Reading the interface between a minibinder and a YkgJ family protein

A tryptophan on a short strand is the landmark of this site on the target, a YkgJ family cysteine cluster protein from Chloroflexota. Around it lie hydrophobic side chains, charged helical surfaces and a loop near the end of the chain.

The target sequence is: MTSPDETGQSAANLLCKACGLCCSGHLFIWVKLRPAELDPAQALGMQVYRSDPSQRGFNQPCPLWLGQCTIYTSKNYPHACRAYKCKLLKEVIAEKTTLPDSLTAIEQTKNMIRELEPLLPALPNPNFRERLVARIERPQDFAEMQASAAEFGQKAAALLDVYEKIFGVNDLLEKP

The starting minibinder, 63 residues long, is: SILELVKKAKFKTDEDVIELRRLLRERRDILNADIDDEDNPDVRDFKEAYKLYLKMLKEYRAQ

Co-folded model of the target and the binder:
Amino acid sequence: MTSPDETGQSAANLLCKACGLCCSGHLFIWVKLRPAELDPAQALGMQVYRSDPSQRGFNQPCPLWLGQCTIYTSKNYPHACRAYKCKLLKEVIAEKTTLPDSLTAIEQTKNMIRELEPLLPALPNPNFRERLVARIERPQDFAEMQASAAEFGQKAAALLDVYEKIFGVNDLLEKP
Amino acid sequence: SILELVKKAKFKTDEDVIELRRLLRERRDILNADIDDEDNPDVRDFKEAYKLYLKMLKEYRAQ
């Protein structure tokens, strides 16, 4: 169904390069690294956790995400980044949805994120997902934001539903 | 094992729920790329732990 120029794996590669929700810290908070990956990742500029053997990795947002992953083709591209396939990506690979529809879903999700961003608390860790979870789980810590509580609750619930249904990410949260 | 941690947990306050959920999220994130590998015993351990957690949460909220 695609043109001859689109017969390779380019649809899946184009989807991941355009998406960035994992790398930017919107879906997750960190990436697990194998022991051999620690030095190469640190050399690339990542802040690497080494001191906890069970949590070796780096925090997201990834500093190498600059509107696209700048190491996607590198031999130092982490195994976890290469191996992870979100639900949307799996559906594109299985041809259950098209690349254009998937890119539309990604853009709609990014719009929801942009609407939520001003409703999130400022924390020392700037990770979107950590800020979202903090307000959902500990609303009393953010009582000064009470004027937006209803709007936050509605938009956060909608985004978490999209995370689960579109991307297959369950944040293990009670819905607002 | 995360299942054994969940079995030992008691929900006396909302803080207990939040802390256990945090541990489950961390385990989920560690399993990230492997979460669909049903032959992985760590994946099975996590999925059983999550089911137990949901049951415990439902009971805690019903009180």

None of these binders has been made or tested, so all structures and effects on binding are predictions. Each variant is compared with the reference, meaning the best design so far, which at first is the starting sequence.

Is D29K, in the binder's second helix, likely to harm binding? No, it is predicted to be about neutral. Asp29 forms a salt bridge with target Arg129, whereas lysine pairs with target Glu130, rests against Ile29 and makes a backbone hydrogen bond to Trp30. Elsewhere, contacts with target Phe28 appear while salt bridges to Glu137 and Arg138 drop away. The gains and losses seem to cancel, and the reference stays.

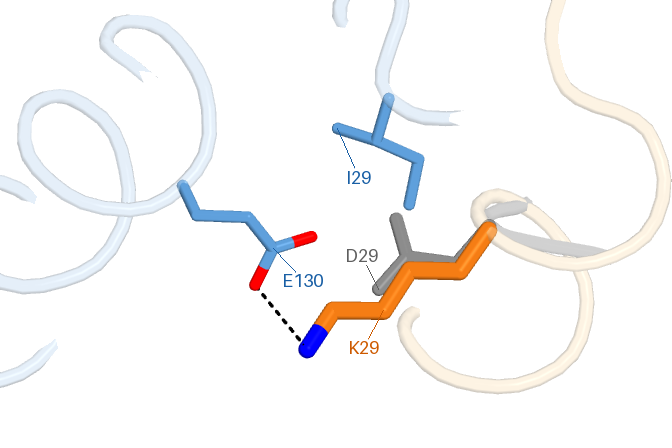
D29K, with the old binder laid onto the new pose, shows the old side chain in gray, the new one in orange, and target Ile29 and Glu130 in blue. These views use one predicted model apiece and draw its polar contacts as dashes; the text counts only contacts that most of the models share.

Would R25K tighten or loosen the predicted grip on the target? Loosen it. Arg25, also in the second helix, pairs with target Glu137 and lies against Asp171 and Leu172. With lysine, the binder cannot be placed reliably, which suggests that positive charge alone does not replace arginine's reach and broad, flat tip.

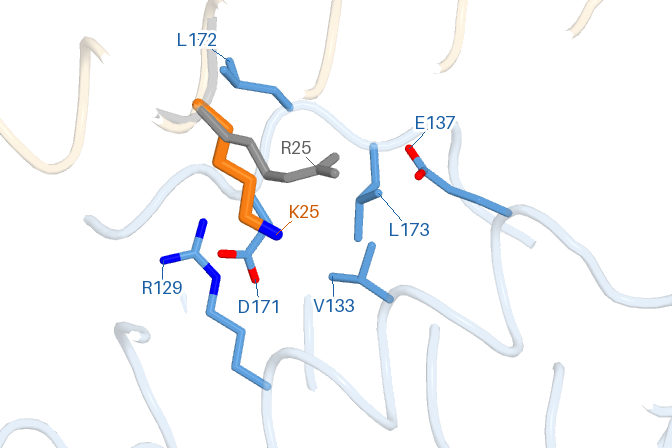
The R25K variant is laid onto the earlier pose, near target Arg129, Glu137, Asp171 and Leu172.

Does the N32K variant retain less affinity than the reference? No, it is predicted to hold far more. Binder Asn32 only grazes target Phe28, but lysine lies against both Phe28 and Tyr84 and hydrogen bonds to the backbone of Trp30. Its long carbon chain probably suits the aromatic rings while carrying the amine to a backbone partner. Binder Arg28 and Asp29 also gain contact with target Phe28, and Asp29 adds a hydrogen bond to the backbone of target Ile29. This variant becomes the reference.

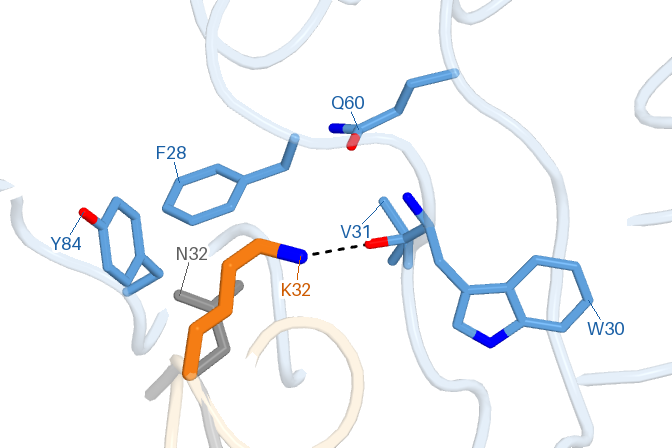
N32K is shown with target Phe28, Trp30 and Tyr84.

Does the D29E variant lose affinity? Yes, and the predicted loss is large. Glutamate keeps aspartate's contacts with target Phe28, Ile29 and Arg129, but neighboring binder Arg28 loses its contact with Phe28 and its salt bridge to target Asp171. One extra carbon may be enough to unsettle the surrounding side chains.

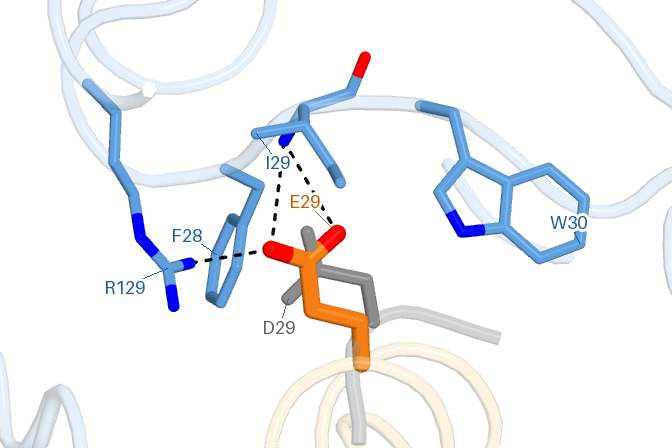
D29E sits beside target Phe28, Ile29, Trp30 and Arg129.

Is R25F likely to be harmful to binding? Yes, severe harm is expected, and no dependable binding arrangement emerges. A phenyl ring could in principle cover target Leu172, but it cannot reproduce arginine's salt bridge to Glu137 or its hydrogen bond, in this reference, to the backbone of Asp171. Together with R25K, this points to a need for arginine's particular polar geometry.

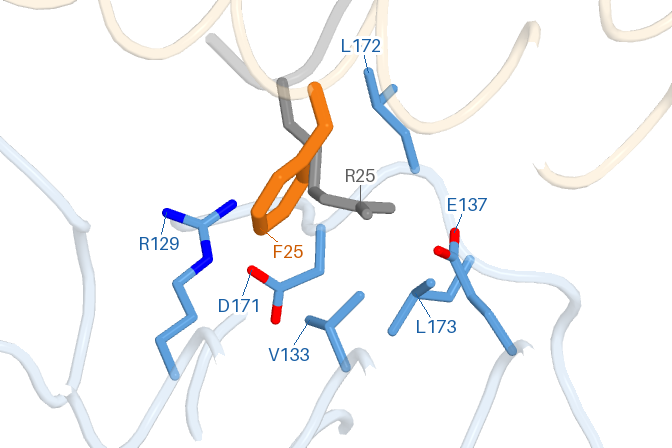
R25F appears among target Arg129, Glu137, Asp171 and Leu172.

Would R21N tighten or loosen the modelled grip? Loosen it greatly. One helical turn before Arg25, binder Arg21 pairs with target Glu137, hydrogen bonds to the backbone of Leu172 and leans on Leu172 and Leu173. With asparagine the binder's position becomes uncertain, plausibly because a short, neutral side chain cannot span these partners.

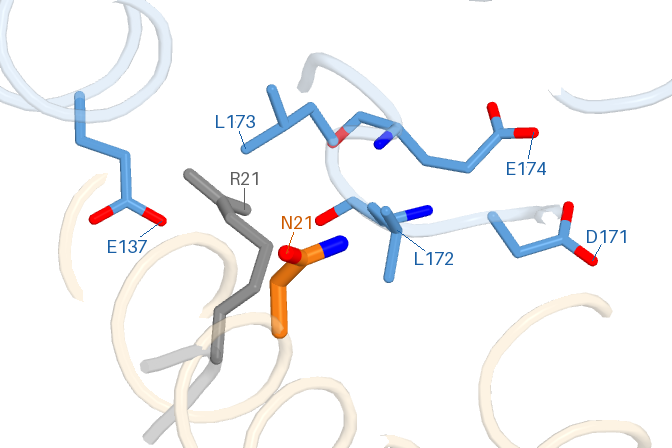
R21N is drawn with target Glu137, Leu172, Leu173 and Glu174.

Does the K32R variant retain less affinity than the reference? Yes, it is predicted to retain less. Arginine still meets target Phe28 and Tyr84 and bonds to the backbone of Trp30. However, binder Arg21, Arg28 and Asp29 lose interactions with target Leu173, Phe28 and the Ile29 backbone, respectively. The bulkier tip apparently fits at a cost to the rest of the helix.

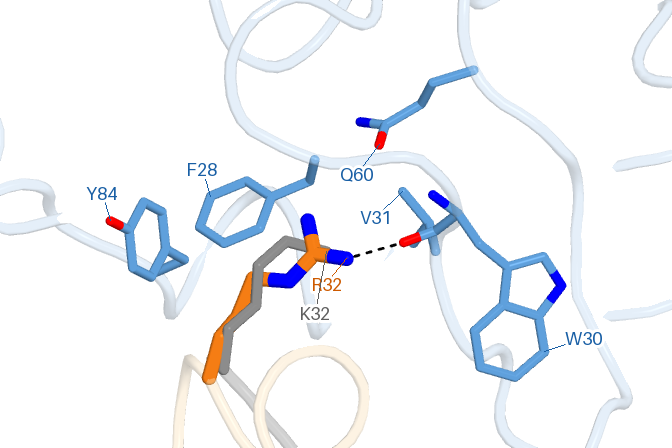
K32R is shown beside target Phe28, Trp30 and Tyr84.

Does the A33L variant lose affinity? Yes, its computed affinity falls sharply. Binder Ala33, late in the second helix, nestles against target Ala80, Ala83 and Tyr84. Leucine keeps the alanines but loses Tyr84, and binder Asp29 gives up its bond to the target backbone. The space seems too shallow for a larger hydrophobic group.

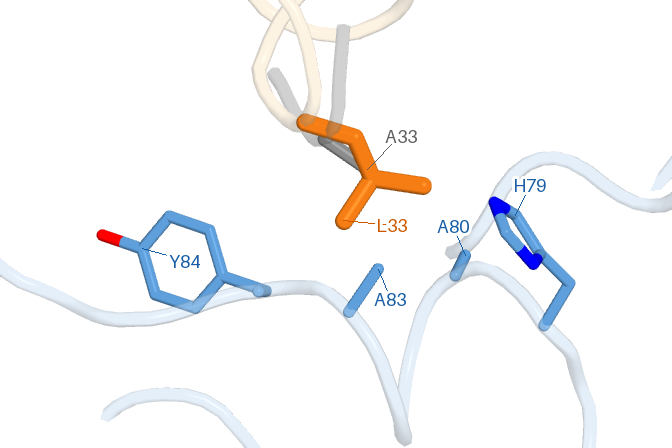
A33L faces target His79, Ala80, Ala83 and Tyr84.

Is R21V likely to harm binding? Yes, the predicted harm is large, and the binder finds no convincing placement. Valine offers neither the salt bridge to target Glu137 nor the bond to the backbone of Leu172. Its branching close to the main chain is also generally unfavorable in a helix.

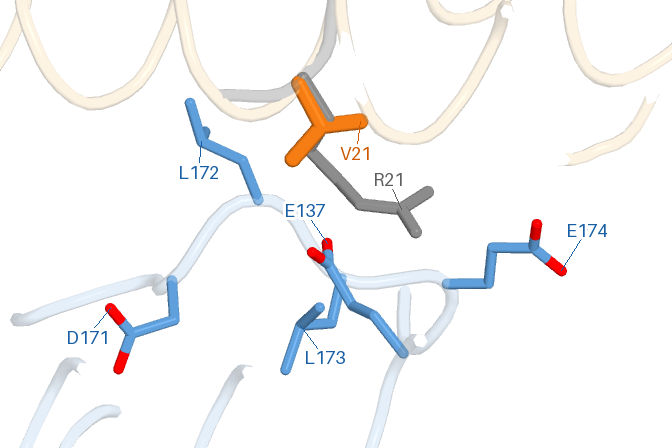
The R21V variant is laid onto the earlier pose, near target Glu137, Leu172 and Leu173.

Would D29M tighten or loosen the expected grip? Loosen it by a wide margin. Methionine might seem suited to target Phe28 and Ile29, but its side chain cannot replace aspartate's salt bridge to Arg129 or its hydrogen bond to the Ile29 backbone. That is a plausible cause, though the modelled complex is too uncertain to show new contacts.

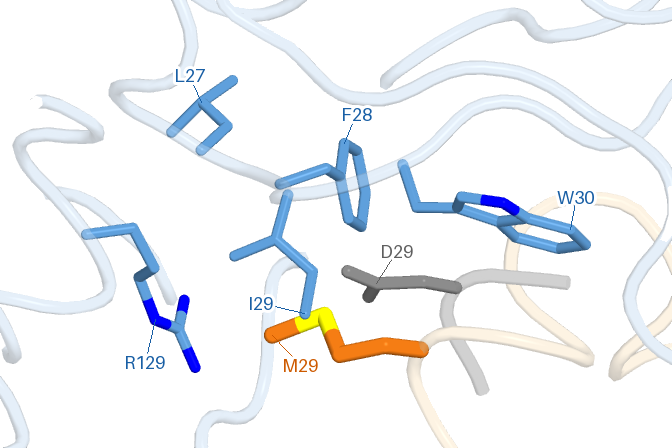
D29M appears with target Phe28, Ile29, Trp30 and Arg129.

Does the D36W variant retain less affinity than the reference? Yes, far less is predicted. Binder Asp36, in the loop after the second helix, forms a salt bridge with target Lys90. Tryptophan still touches that lysine but cannot pair with its charge, and binder Arg28 and Asp29 lose interactions too. Added surface appears to be a poor trade for the ion pair.

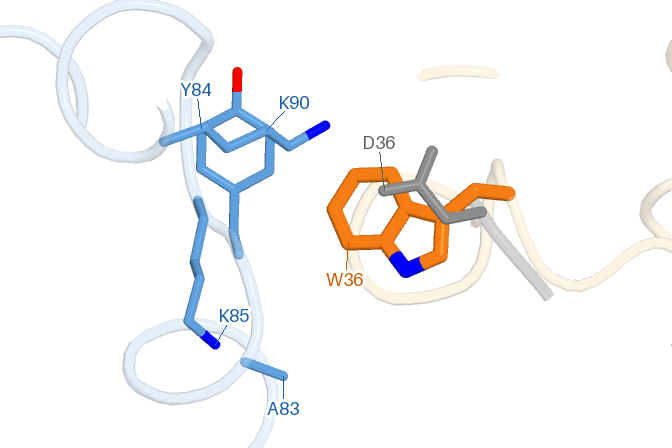
D36W is drawn near target Tyr84, Lys85 and Lys90.

Does the A33R variant lose affinity? Yes, a great deal by prediction, and no trustworthy complex results. Arginine brings length and charge to the spot where alanine fits against target Ala80, Ala83 and Tyr84. Since leucine also fares badly, size is the likeliest shared problem.

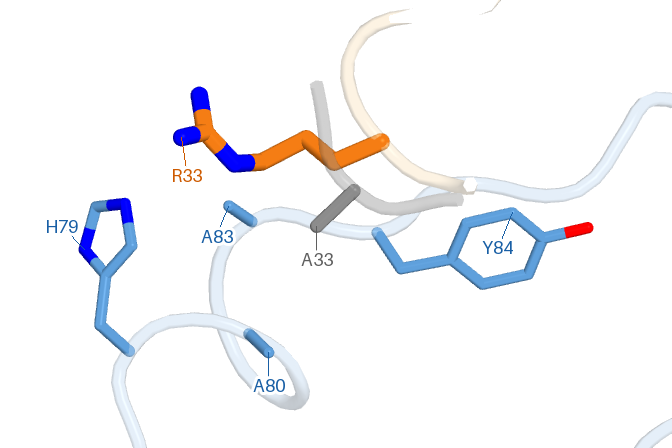
A33R is shown against target His79, Ala80, Ala83 and Tyr84.

Is D29Q likely to be harmful to binding? Yes, it is predicted to be very harmful. Glutamine stays against target Phe28 and Ile29, but loses the Arg129 salt bridge and bonds to the backbone of Trp30 instead of Ile29. Binder Arg28 also lets go of target Phe28 and Asn170. This reference seems to need both aspartate's length and its charge. The neutral D29K result comes from the starting design, where Asp29 lacks the backbone bond and may have less to lose.

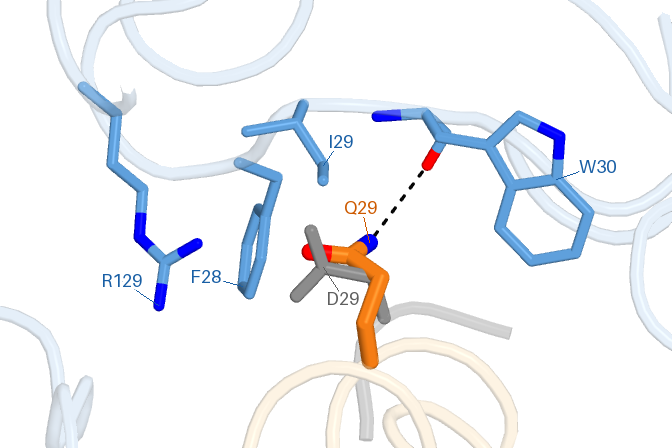
D29Q lies near target Phe28, Ile29, Trp30 and Arg129.

Would V17A tighten or loosen the predicted grip? Loosen it markedly. Neither valine nor alanine at this second-helix position keeps a steady contact with the target, and the only loss is between binder Ile18 and target Arg138. The contacts hardly explain so large an effect, though valine may support the binder's own fold.

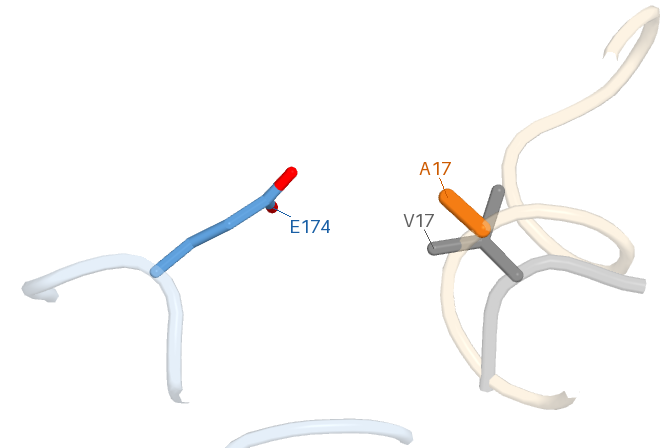
V17A is shown with target Glu174.

Does the E38D variant retain less affinity than the reference? Yes, its computed affinity is much lower. This binder loop position has no lasting partner on the target with either acid, yet binder Asp29 loses its contact with target Phe28 and its bond to the Ile29 backbone. The effect is presumably indirect, by a route the contacts do not reveal.

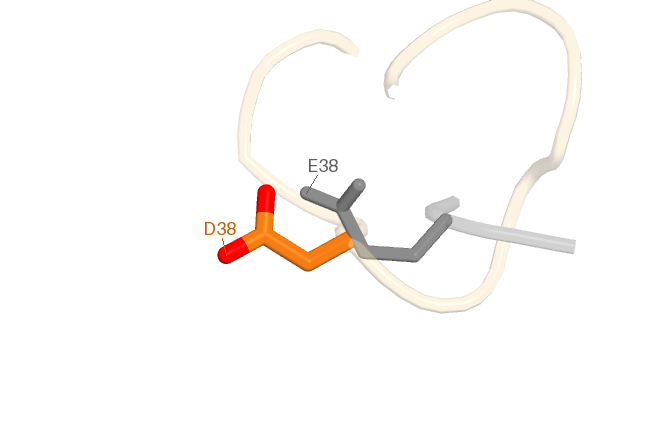
E38D is shown with no target residue close enough to draw.

Does the R21A variant lose affinity? Yes, a clear loss is predicted, though a smaller one than with asparagine or valine. Alanine gives up arginine's polar bonds and merely brushes target Leu172, while binder Leu24 and Tyr53 come into contact with that leucine. This partial compensation, along with alanine's preference for helices, may soften the loss.

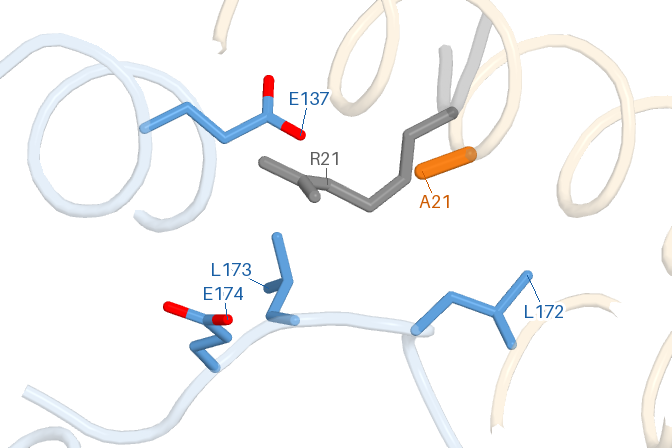
R21A appears beside target Glu137, Leu172, Leu173 and Glu174.

Is E26F likely to harm binding? No, it is predicted to help. Binder Glu26, in the second helix, only skims target Ile29 and Gln55, whereas phenylalanine settles against both and reaches Trp30. An aromatic ring probably suits this largely hydrophobic patch better than a carboxylate does. Binder Glu19 gains a salt bridge to target Arg138, although binder Arg21 loses touch with target Leu173. The edit is carried forward with N32K in the new reference.

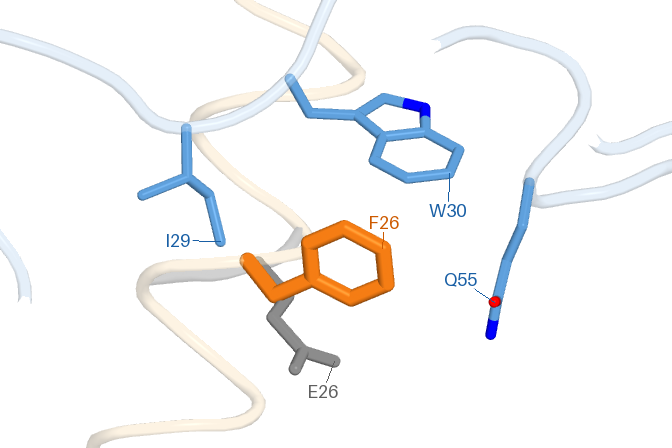
E26F is drawn with target Ile29, Trp30 and Gln55.

Would F26D tighten or loosen the modelled grip? Loosen it drastically. Aspartate loses the ring's contacts with target Trp30 and Gln55 and scarcely reaches Ile29. Both acids thus do worse than phenylalanine, supporting the idea that this patch rewards nonpolar cover.

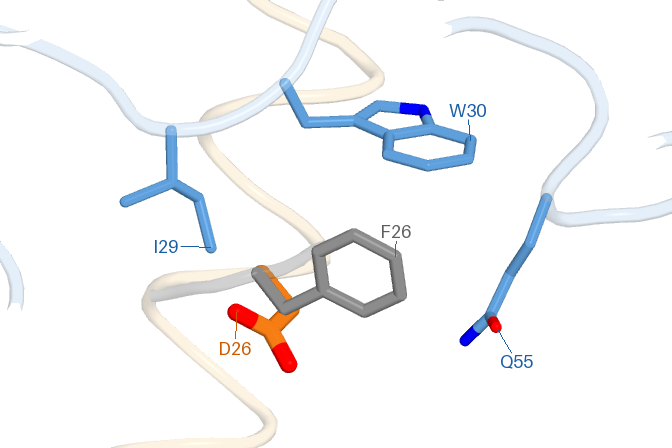
F26D is drawn with target Ile29, Trp30 and Gln55.

Does the D34Q variant retain less affinity than the reference? Yes, it is expected to retain far less. Binder Asp34, near the end of the second helix, forms a salt bridge with the target's own Lys32. Glutamine removes the charge and leaves the binding arrangement in doubt, suggesting that the pair helps anchor this end of the helix.

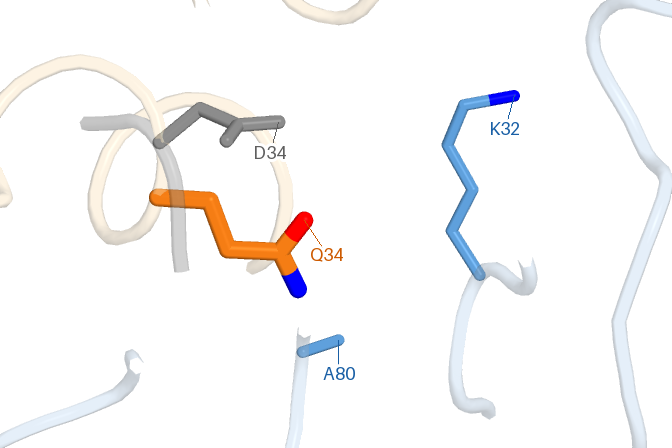
D34Q sits near target Lys32 and Ala80.

The best design overall is N32K/E26F, which is predicted to bind far better than the start and has a confidently modelled interface.

Its sequence is: SILELVKKAKFKTDEDVIELRRLLRFRRDILKADIDDEDNPDVRDFKEAYKLYLKMLKEYRAQ

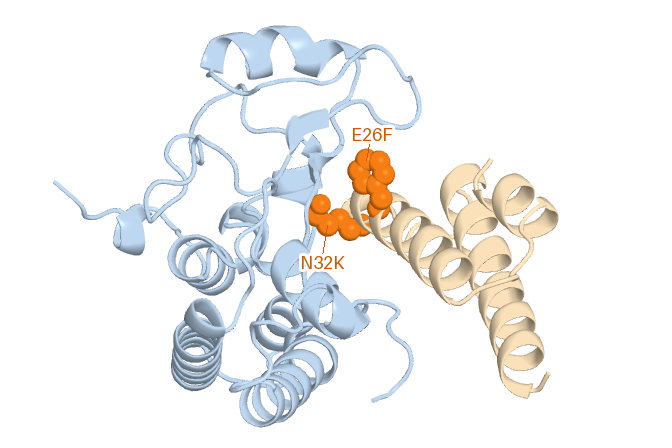
The final complex shows the target in pale blue and the binder in pale orange, with the N32K/E26F side chains as orange spheres.

The predictions favor a binder whose second helix covers the target's hydrophobic patch and is held by charge pairs on either side. At the patch, they prefer binder Phe26 against target Ile29, Trp30 and Gln55, and binder Lys32 along target Phe28 and Tyr84, bonding to the backbone of Trp30. With that lysine present, binder position 29 does best as a short acid that engages target Arg129 and the Ile29 backbone. Binder position 33 does best as a small alanine.

On one side, the predictions favor binder Arg21 and Arg25, which link target Glu137 to the loop around Leu172. On the other, they favor binder Asp34 and Asp36 opposite target Lys32 and Lys90. They argue against bulk at binder position 33, acids at position 26 and removal of these flanking charges. They also counsel keeping binder Val17 and Glu38 despite their lack of steady target contact, and treating swaps of like charge with care, since side-chain length and shape appear to matter here as well as charge.